Recognition of a DUF771 domain-containing protein by a nanobody

A lone tryptophan, carried on a loop beside a helical surface rich in charged residues, marked the site studied here on a DUF771 domain-containing protein from Staphylococcaceae. The binder was a nanobody. None of the designs was made or assayed, and all structures and binding effects are computed predictions.

The target, possibly one domain of the full protein: MQKLTATIPIPENYVMITKVEYEELQKNTLLGKYLTLQGLVELTGKSKPWLDEKLLSHPRRMKDIESFTHFPQSRGDKWAFKEKEMRDYLDKNFLDILRG

The starting nanobody: EVQLVESGGGVVQPGRSLRLSCAASGFPISIYVVHWVRQAPGKGLEWIGNIMPLGVTNYNPSLKSLVTISRDDSTNTLYLQMNSLRAEDTAIYYCARELASDEYTGGRLDDLYYWGKGTLVTVSS

Predicted complex (target, then binder):
Amino acid sequence: MQKLTATIPIPENYVMITKVEYEELQKNTLLGKYLTLQGLVELTGKSKPWLDEKLLSHPRRMKDIESFTHFPQSRGDKWAFKEKEMRDYLDKNFLDILRG
Amino acid sequence: EVQLVESGGGVVQPGRSLRLSCAASGFPISIYVVHWVRQAPGKGLEWIGNIMPLGVTNYNPSLKSLVTISRDDSTNTLYLQMNSLRAEDTAIYYCARELASDEYTGGRLDDLYYWGKGTLVTVSS
């Protein structure tokens, strides 16, 4: 069976997600599966400046996390990270991140 | 590391136009909110405007008719176009970026964490 990808304009207040992602959100509470930026601060024990410099604005690490990270696009929009994927990434890369 | 470098300043005659550049490195300029701010001699900081990740610009209402902010994602560069310059536009012009945040601030100066060194614009006859 072929997968079909529709190309449509995305209105300003909408995002595109796959059917698989949509179904996962329907089955799970969003709060139980995603971290906010404040949640990431609490998880790591690191300050927002530290996280910005070492992770969120780091050229390599920013690319590493983009598949499970939502970057805010407008007022009222928030950072969101898939919790499992972020925890796994941090566990595997902890020492490298601390070194800078 | 995050760096912002302003250029294009200099001495310019009143009534002329000037375009300033802000070269960003260490982050994609298209993903973060970046601002222009100026400081006239002996004065406080004055917010000029910003550009959002989706390209929407916001301006200080008092400067809106005089300035245009734009961005070139392929060169990772922010621009400030200024028209009809006057002596009161003499200032050090900075570009500045907010820290990653759960909400964009809409121009509060206290939330600007990364700053360039500034470029001086002198409007003099």
């Amino acid at each position: 069976m072929q997968k079909l990808t529709a190309t449509i304009p995305i209105p300003e207040n909408y995002v595109m997600i796959t059917k698989v992602e949509y179904e996962e959100l329907q089955k799970n509470t969003l709060l139980g599966k995603y971290l906010t930026l404040q949640g990431l601060v609490e998880l790591t024990g690191k300050s927002k400046p530290w996280l910005d410099e070492k992770l969120l604005s780091h050229p390599r690490r920013m690319k590493d996390i983009e598949s499970f990270t939502h970057f805010p696009q407008s007022r009222g929009d928030k950072w969101a990270f898939k919790e499992k994927e972020m925890r796994d990434y941090l566990d595997k890369n902890f020492l490298d991140i601390l070194r800078g | 590391e995050v760096q912002l470098v302003e250029s294009g300043g200099g001495v310019v005659q009143p009534g002329r136009s000037l375009r300033l550049s802000c070269a960003a490195s260490g982050f994609p300029i298209s993903i973060y909110v970046v601002h222009w701010v100026r400081q006239a001699p002996g004065k406080g900081l004055e917010w000029i405007g910003n550009i959002m990740p989706l390209g929407v610009t916001n301006y200080n209402p008092s400067l809106k008719s005089l300035v245009t902010i734009s961005r070139d994602d392929s060169t990772n560069t922010l621009y400030l176009q200024m028209n009809s310059l006057r002596a009161e536009d003499t200032a050090i012009y900075y570009c500045a970026r907010e820290l990653a945040s759960d909400e964009y601030t809409g121009g509060r100066l206290d939330d600007l964490y990364y700053w360039g060194k500034g470029t001086l614009v002198t409007v003099s006859s």

Numbering is sequential along each chain and follows no antibody scheme. In the starting model, that tryptophan, target Trp79, met Tyr32 from the binder's first recognition loop, CDR1, and Ala100 from CDR3. Binder Arg97, Leu99, Ala100 and Tyr114 gathered around the helical target residue Asp52, while CDR2 lay against target loop residues Gln73 and Ser74. A script chose the edits, and each candidate was built from and compared with the incumbent, the best design up to that point.

(1) Ile31→Arg replaced a CDR1 residue that rested against target Phe71. The edit was predicted to stabilize the complex, and the candidate became the incumbent. Arginine kept the Phe71 contact, reached target Met62 and formed a salt bridge with target Glu66. A long, basic side chain probably suited this place, where nonpolar surface adjoined an acidic group.

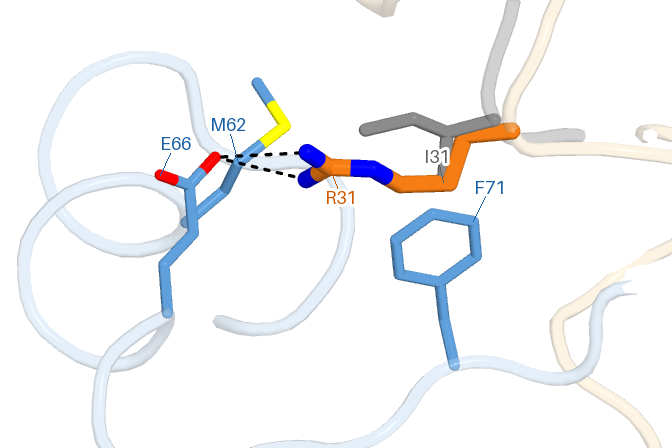
Ile31→Arg, with the old side chain in gray, the new one in orange, and target Met62, Glu66 and Phe71 in blue. Here and below, any dashes link polar atoms that lie close in one sampled model; the description keeps to bonds found in a majority of the models.

(2) Arg97→Lys/Asp102→Phe altered CDR3. Arg97 had formed a salt bridge with target Asp52 and a hydrogen bond with Ser57, while Asp102 had touched target Lys78 and bonded to the backbone of Trp79. The pair was predicted to be severely damaging and was discarded. No reliable binding pose emerged. Lysine may have failed to reproduce the hydrogen bonding of arginine's broad guanidinium group, and the phenylalanine ring offered no polar substitute for aspartate, so either edit could have been responsible.

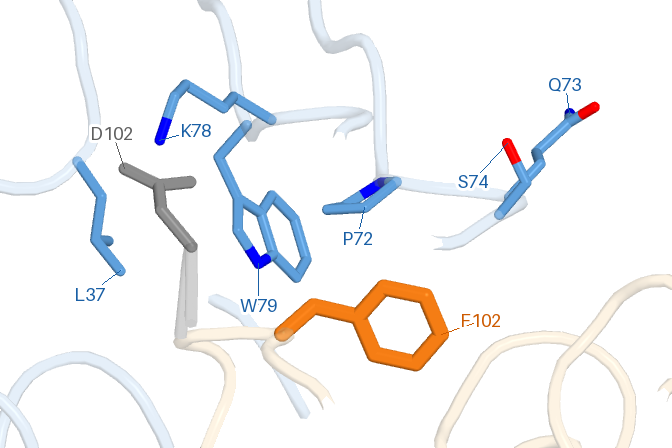
Asp102→Phe, overlaid on the incumbent's pose, with target Leu37, Pro72, Gln73, Ser74, Lys78 and Trp79.

(3) In Pro28→Val/Ala100→Asn, the CDR1 proline had contacted target Met62. The CDR3 alanine had lain against target Trp79, its backbone hydrogen-bonded to Asp52. Together the edits were predicted to destabilize the complex, and neither was kept. The binder could not be placed with confidence. Asparagine may have been too large or polar for the space beside the tryptophan, although valine could also have contributed.

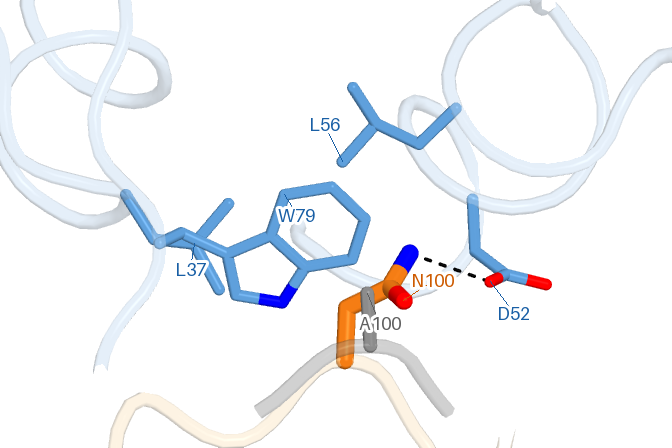
Ala100→Asn among target Leu37, Asp52, Leu56 and Trp79.

(4) Ala100→Tyr/Tyr104→Trp enlarged both the alanine beside target Asp52 and Trp79 and a CDR3 tyrosine that touched target Pro72. This candidate was predicted to destabilize the complex greatly, so the incumbent stood. Its geometry was too uncertain to assign contacts. Crowding was a plausible cause, particularly where an aromatic side chain replaced a methyl group.

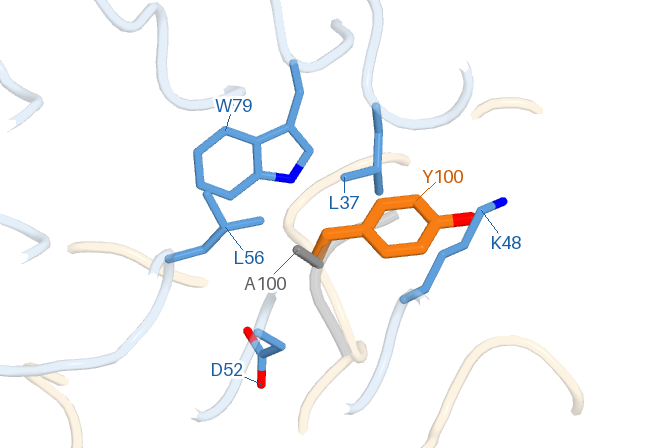
Ala100→Tyr with target Leu37, Lys48, Asp52, Leu56 and Trp79.

(5) Arg97→His/Tyr113→Val exchanged the CDR3 partner of target Asp52 and Ser57, along with a tyrosine in the same loop that lay on target Pro49 and hydrogen-bonded to Glu53. Predicted to be highly damaging, the edits were dropped. No dependable pose was found. Histidine is short and mostly neutral, probably making it a poor partner for the aspartate, while valine lacks tyrosine's reach and hydroxyl. Their effects could not be separated.

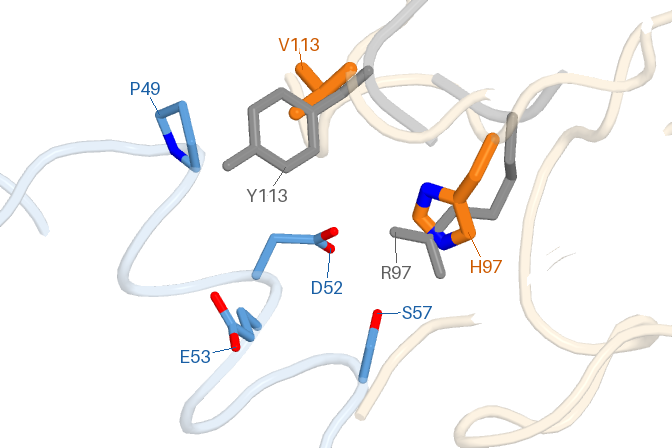
Arg97→His/Tyr113→Val opposite target Pro49, Asp52, Glu53 and Ser57.

(6) Leu54→Arg/Leu99→Tyr replaced a CDR2 leucine next to target Gln73 and a CDR3 leucine on target Pro49 and Asp52. The combination was predicted to be damaging and was set aside. Yet Arg54 made a backbone-to-backbone hydrogen bond with Gln73 and extended to target Ser74, and Tyr99 added target Lys48. Binder Ala100 and Asp102 also gained packing against target Asp52 and Leu37, respectively. These richer contacts did not explain the result.

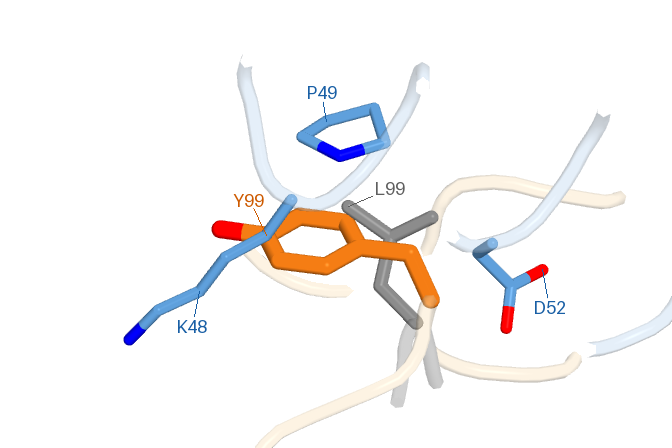
Leu99→Tyr beside target Lys48, Pro49 and Asp52.

(7) Arg31→Lys/Ser101→Asn changed the arginine that engaged target Met62, Glu66 and Phe71, and a CDR3 serine that only grazed target Leu37, Pro72 and Trp79. The edits were predicted to be tolerated without benefit, and the incumbent remained. Lys31 kept only Phe71, and Asn101 stayed marginal. Meanwhile binder Tyr32 reached target Phe71, and binder Asp102 touched target Leu37 and bonded to its backbone. These gains may have offset the lost salt bridge, or a long basic residue may have sufficed without it.

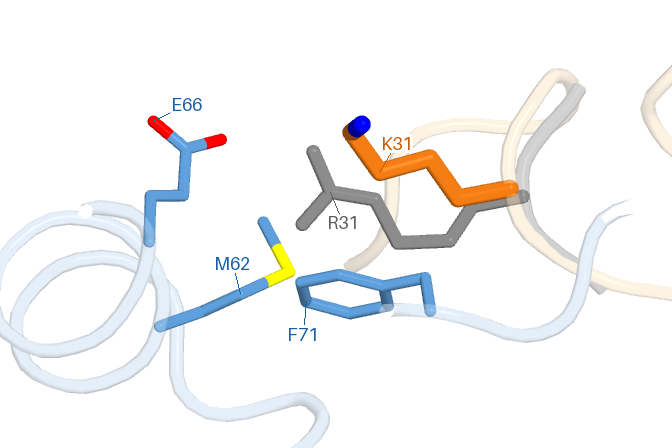
Arg31→Lys with target Met62, Glu66 and Phe71.

(8) Pro53→Tyr/Ala100→Glu involved a CDR2 proline on target Gln73 and the alanine beside target Asp52 and Trp79. The candidate was predicted to destabilize the complex severely and went no further. Its placement was unresolved, but glutamate would probably have brought both bulk and a like charge close to Asp52. The large ring at binder position 53 may have added strain.

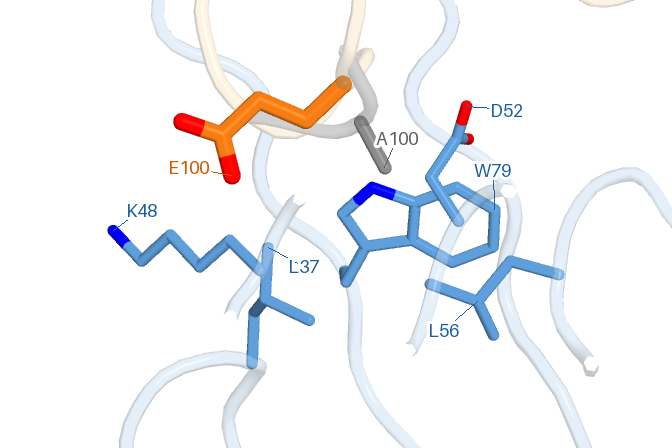
Ala100→Glu among target Leu37, Lys48, Asp52, Leu56 and Trp79.

(9) Ser101→Met lengthened the CDR3 residue that skimmed target Leu37, Pro72 and Trp79. This single edit was predicted to be damaging, and serine stayed. The methionine backbone hydrogen-bonded to Trp79, and binder Arg31 gained packing against target Glu66. However, binder Asp102 lost its hold on target Lys78 and the Trp79 backbone, suggesting that the longer side chain disturbed its neighbor in the loop.

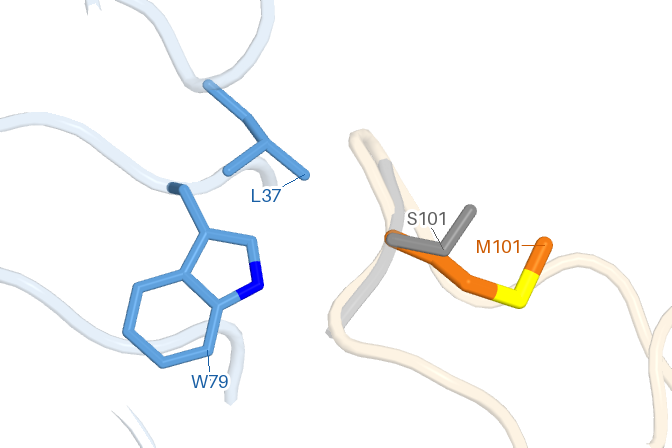
Ser101→Met near target Leu37 and Trp79.

(10) Leu54→Asn/Thr105→Ser edited the CDR2 leucine against target Gln73 and a CDR3 threonine with no persistent target contact. The pair was predicted to be advantageous and was carried forward. Asn54 remained against Gln73, now with a hydrogen bond between their backbones, and Ser105 brushed target Arg75. A compact polar residue may have suited this polar loop. The backbone bond was no guarantee of improvement, however, having also appeared in candidate 6.

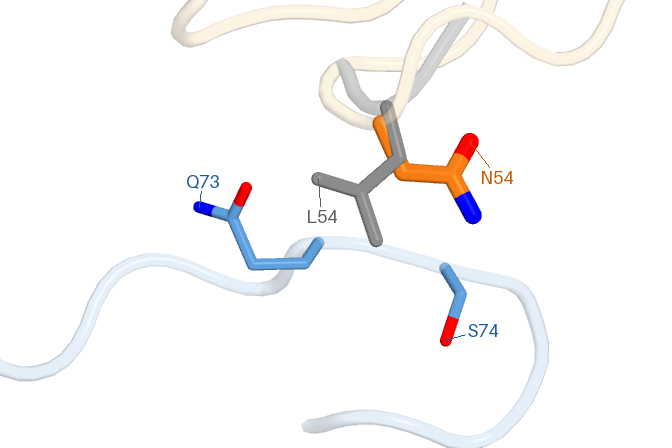
Leu54→Asn alongside target Gln73 and Ser74.

(11) Pro53→Thr removed the CDR2 ring that rested on target Gln73. The edit was predicted to destabilize the complex, so proline was retained. Threonine preserved that packing and hydrogen-bonded to the backbones of target Pro72 and Gln73, while binder Tyr104 gained contact with target Arg75. The contacts gave no clear reason for the loss, although a buried hydroxyl does not always repay the cost of leaving water.

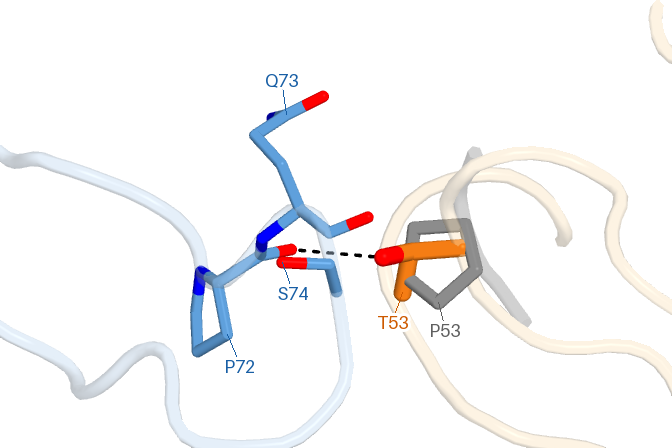
Pro53→Thr with target Pro72, Gln73 and Ser74.

(12) Met52→Glu/Arg108→Ile replaced a CDR2 methionine on target Ser74 and a CDR3 arginine lacking a steady target partner. These edits were predicted to stabilize the complex and entered the incumbent. Glu52 still met Ser74, and Ile108 lightly touched target Arg75. Elsewhere, binder Glu98 formed a salt bridge with Arg75, and binder Asn54 and Asp102 gained hydrogen bonds with target Gln73 and Lys78, respectively. Both edits made the binder more negative, which plausibly helped it approach this basic loop.

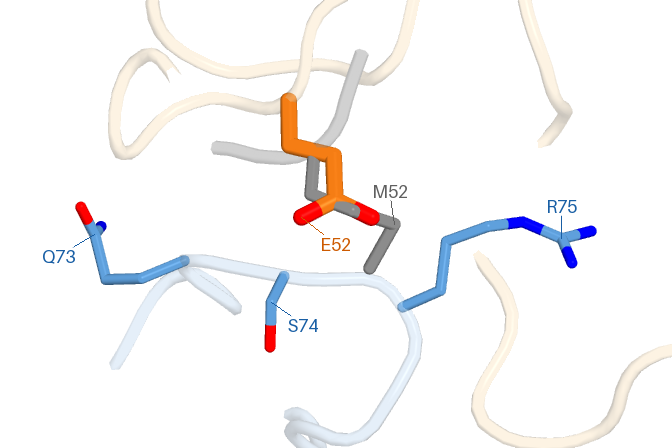
Met52→Glu facing target Gln73, Ser74 and Arg75.

(13) Pro28→Phe/Tyr32→Trp reshaped CDR1. The proline had touched target Met62, and the tyrosine had lain against target Ser57 and Trp79 while bonding to the backbones of Leu56 and Ser57. Predicted to be advantageous, this candidate became the incumbent. Phe28 spread across target Pro59, Met62 and Lys63, and Trp32 covered target Asp52, Leu56, Ser57 and Trp79. Broader aromatic packing apparently outweighed the loss of the tyrosine's hydrogen bonds and of packing between binder Arg31 and target Glu66, though neither edit was tested alone.

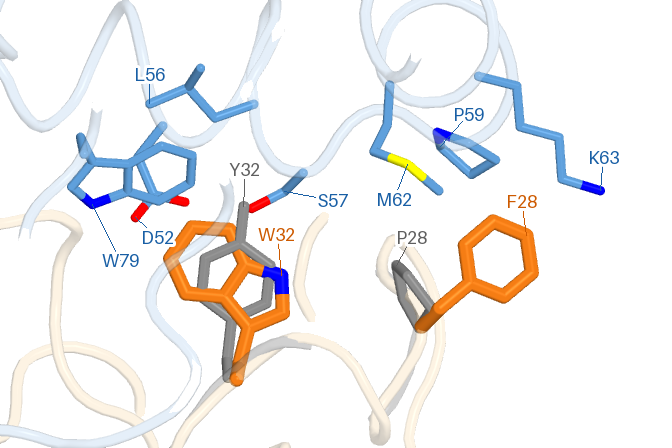
Pro28→Phe/Tyr32→Trp with target Asp52, Leu56, Ser57, Pro59, Met62, Lys63 and Trp79.

(14) Val33→Ser/Pro53→Ala trimmed a CDR1 valine on target Arg75 and the CDR2 proline on target Gln73. The complex was predicted to be about as stable as before, and the edits were not adopted. Ser33 had no lasting contact, whereas Ala53 kept Gln73. Binder Trp32 and Glu98 lost packing against target Asp52 and Arg75, respectively, but binder Arg31 touched target Met62 and the binder's Ser105 backbone bonded to Arg75. The shifts may have balanced, with small, nonpolar alanine standing in for proline.

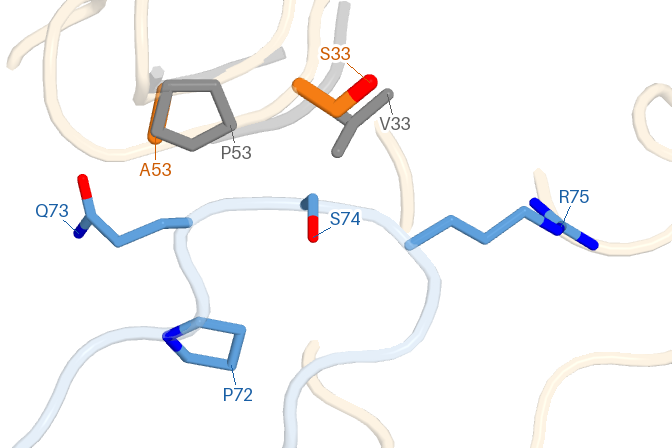
Val33→Ser/Pro53→Ala along target Pro72, Gln73, Ser74 and Arg75.

(15) Glu103→Asp shortened a CDR3 side chain that had no consistent contact with the target. It was predicted to be neutral, leaving the incumbent in place. Aspartate made only glancing contact with target Lys48. A peripheral edit that preserved charge presumably altered little.

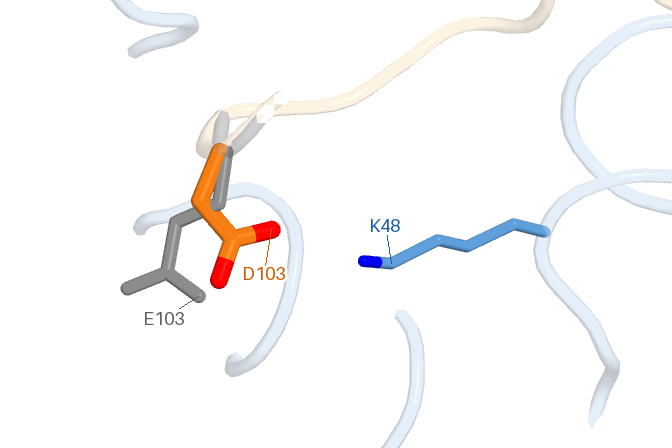
Glu103→Asp near target Lys48.

(16) Gly26→Trp/Tyr104→Trp replaced a CDR1 glycine at the fringe of target Ser57, His58 and Pro59, and the CDR3 tyrosine now resting on target Arg75. The pair was predicted to be tolerated but brought no clear gain and was not kept. Trp26 lay against His58 and Pro59 and bonded to the backbone of target Glu53, contacts whose lack of benefit went unexplained. Trp104 retained Arg75. Its acceptance here pointed toward Ala100→Tyr as the problem in candidate 4, although the surrounding sequence had since changed.

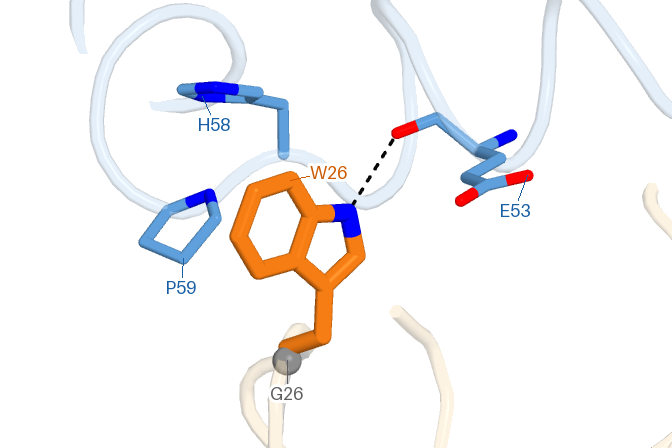
Gly26→Trp beside target Glu53, His58 and Pro59.

The best design overall was candidate 13: EVQLVESGGGVVQPGRSLRLSCAASGFFISRWVVHWVRQAPGKGLEWIGNIEPNGVTNYNPSLKSLVTISRDDSTNTLYLQMNSLRAEDTAIYYCARELASDEYSGGILDDLYYWGKGTLVTVSS

It carried Pro28→Phe/Ile31→Arg/Tyr32→Trp/Met52→Glu/Leu54→Asn/Thr105→Ser/Arg108→Ile. Together these edits were predicted to stabilize the complex greatly relative to the start, and the interface was modelled with confidence.

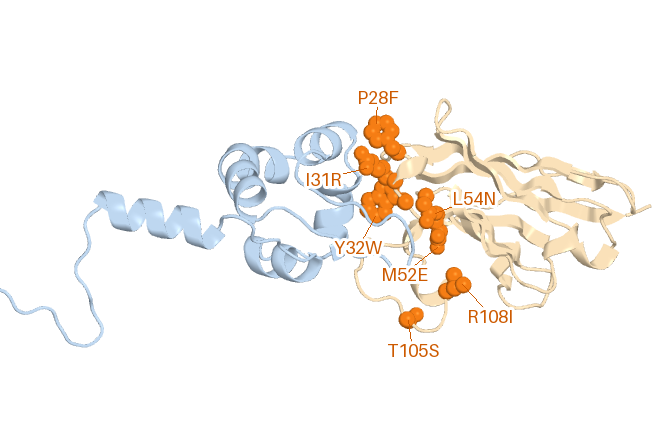
The whole final complex, with the target in pale blue, the binder in pale orange, and side chains that differ from the start as orange spheres.

At the center of the site, the predictions favored a CDR3 fitted closely around target Asp52 and Trp79. Binder Arg97 supplied the salt bridge, Ala100 a small side chain and a backbone hydrogen bond, and Asp102 polar links to target Leu37, Lys78 and Trp79. Binder Leu99, Tyr113 and Tyr114 completed the packing around target Pro49 and Asp52. In CDR1, the predictions favored large aromatic residues at 28 and 32 as a pair, with a long basic residue at 31 near target Glu66. Facing the target loop from Gln73 to Arg75, they favored proline or perhaps alanine at binder position 53, a compact polar residue at 54, and an acidic surface that included Glu52 and the salt-bridge partners of Arg75, binder Glu98 and Asp111.

The predictions disfavored threonine at binder position 53 and methionine at 101. They also argued against replacing Arg97 or enlarging Ala100, since every candidate that did so fared worse, though always with a second edit present. Added contacts alone were an unreliable guide to predicted stability.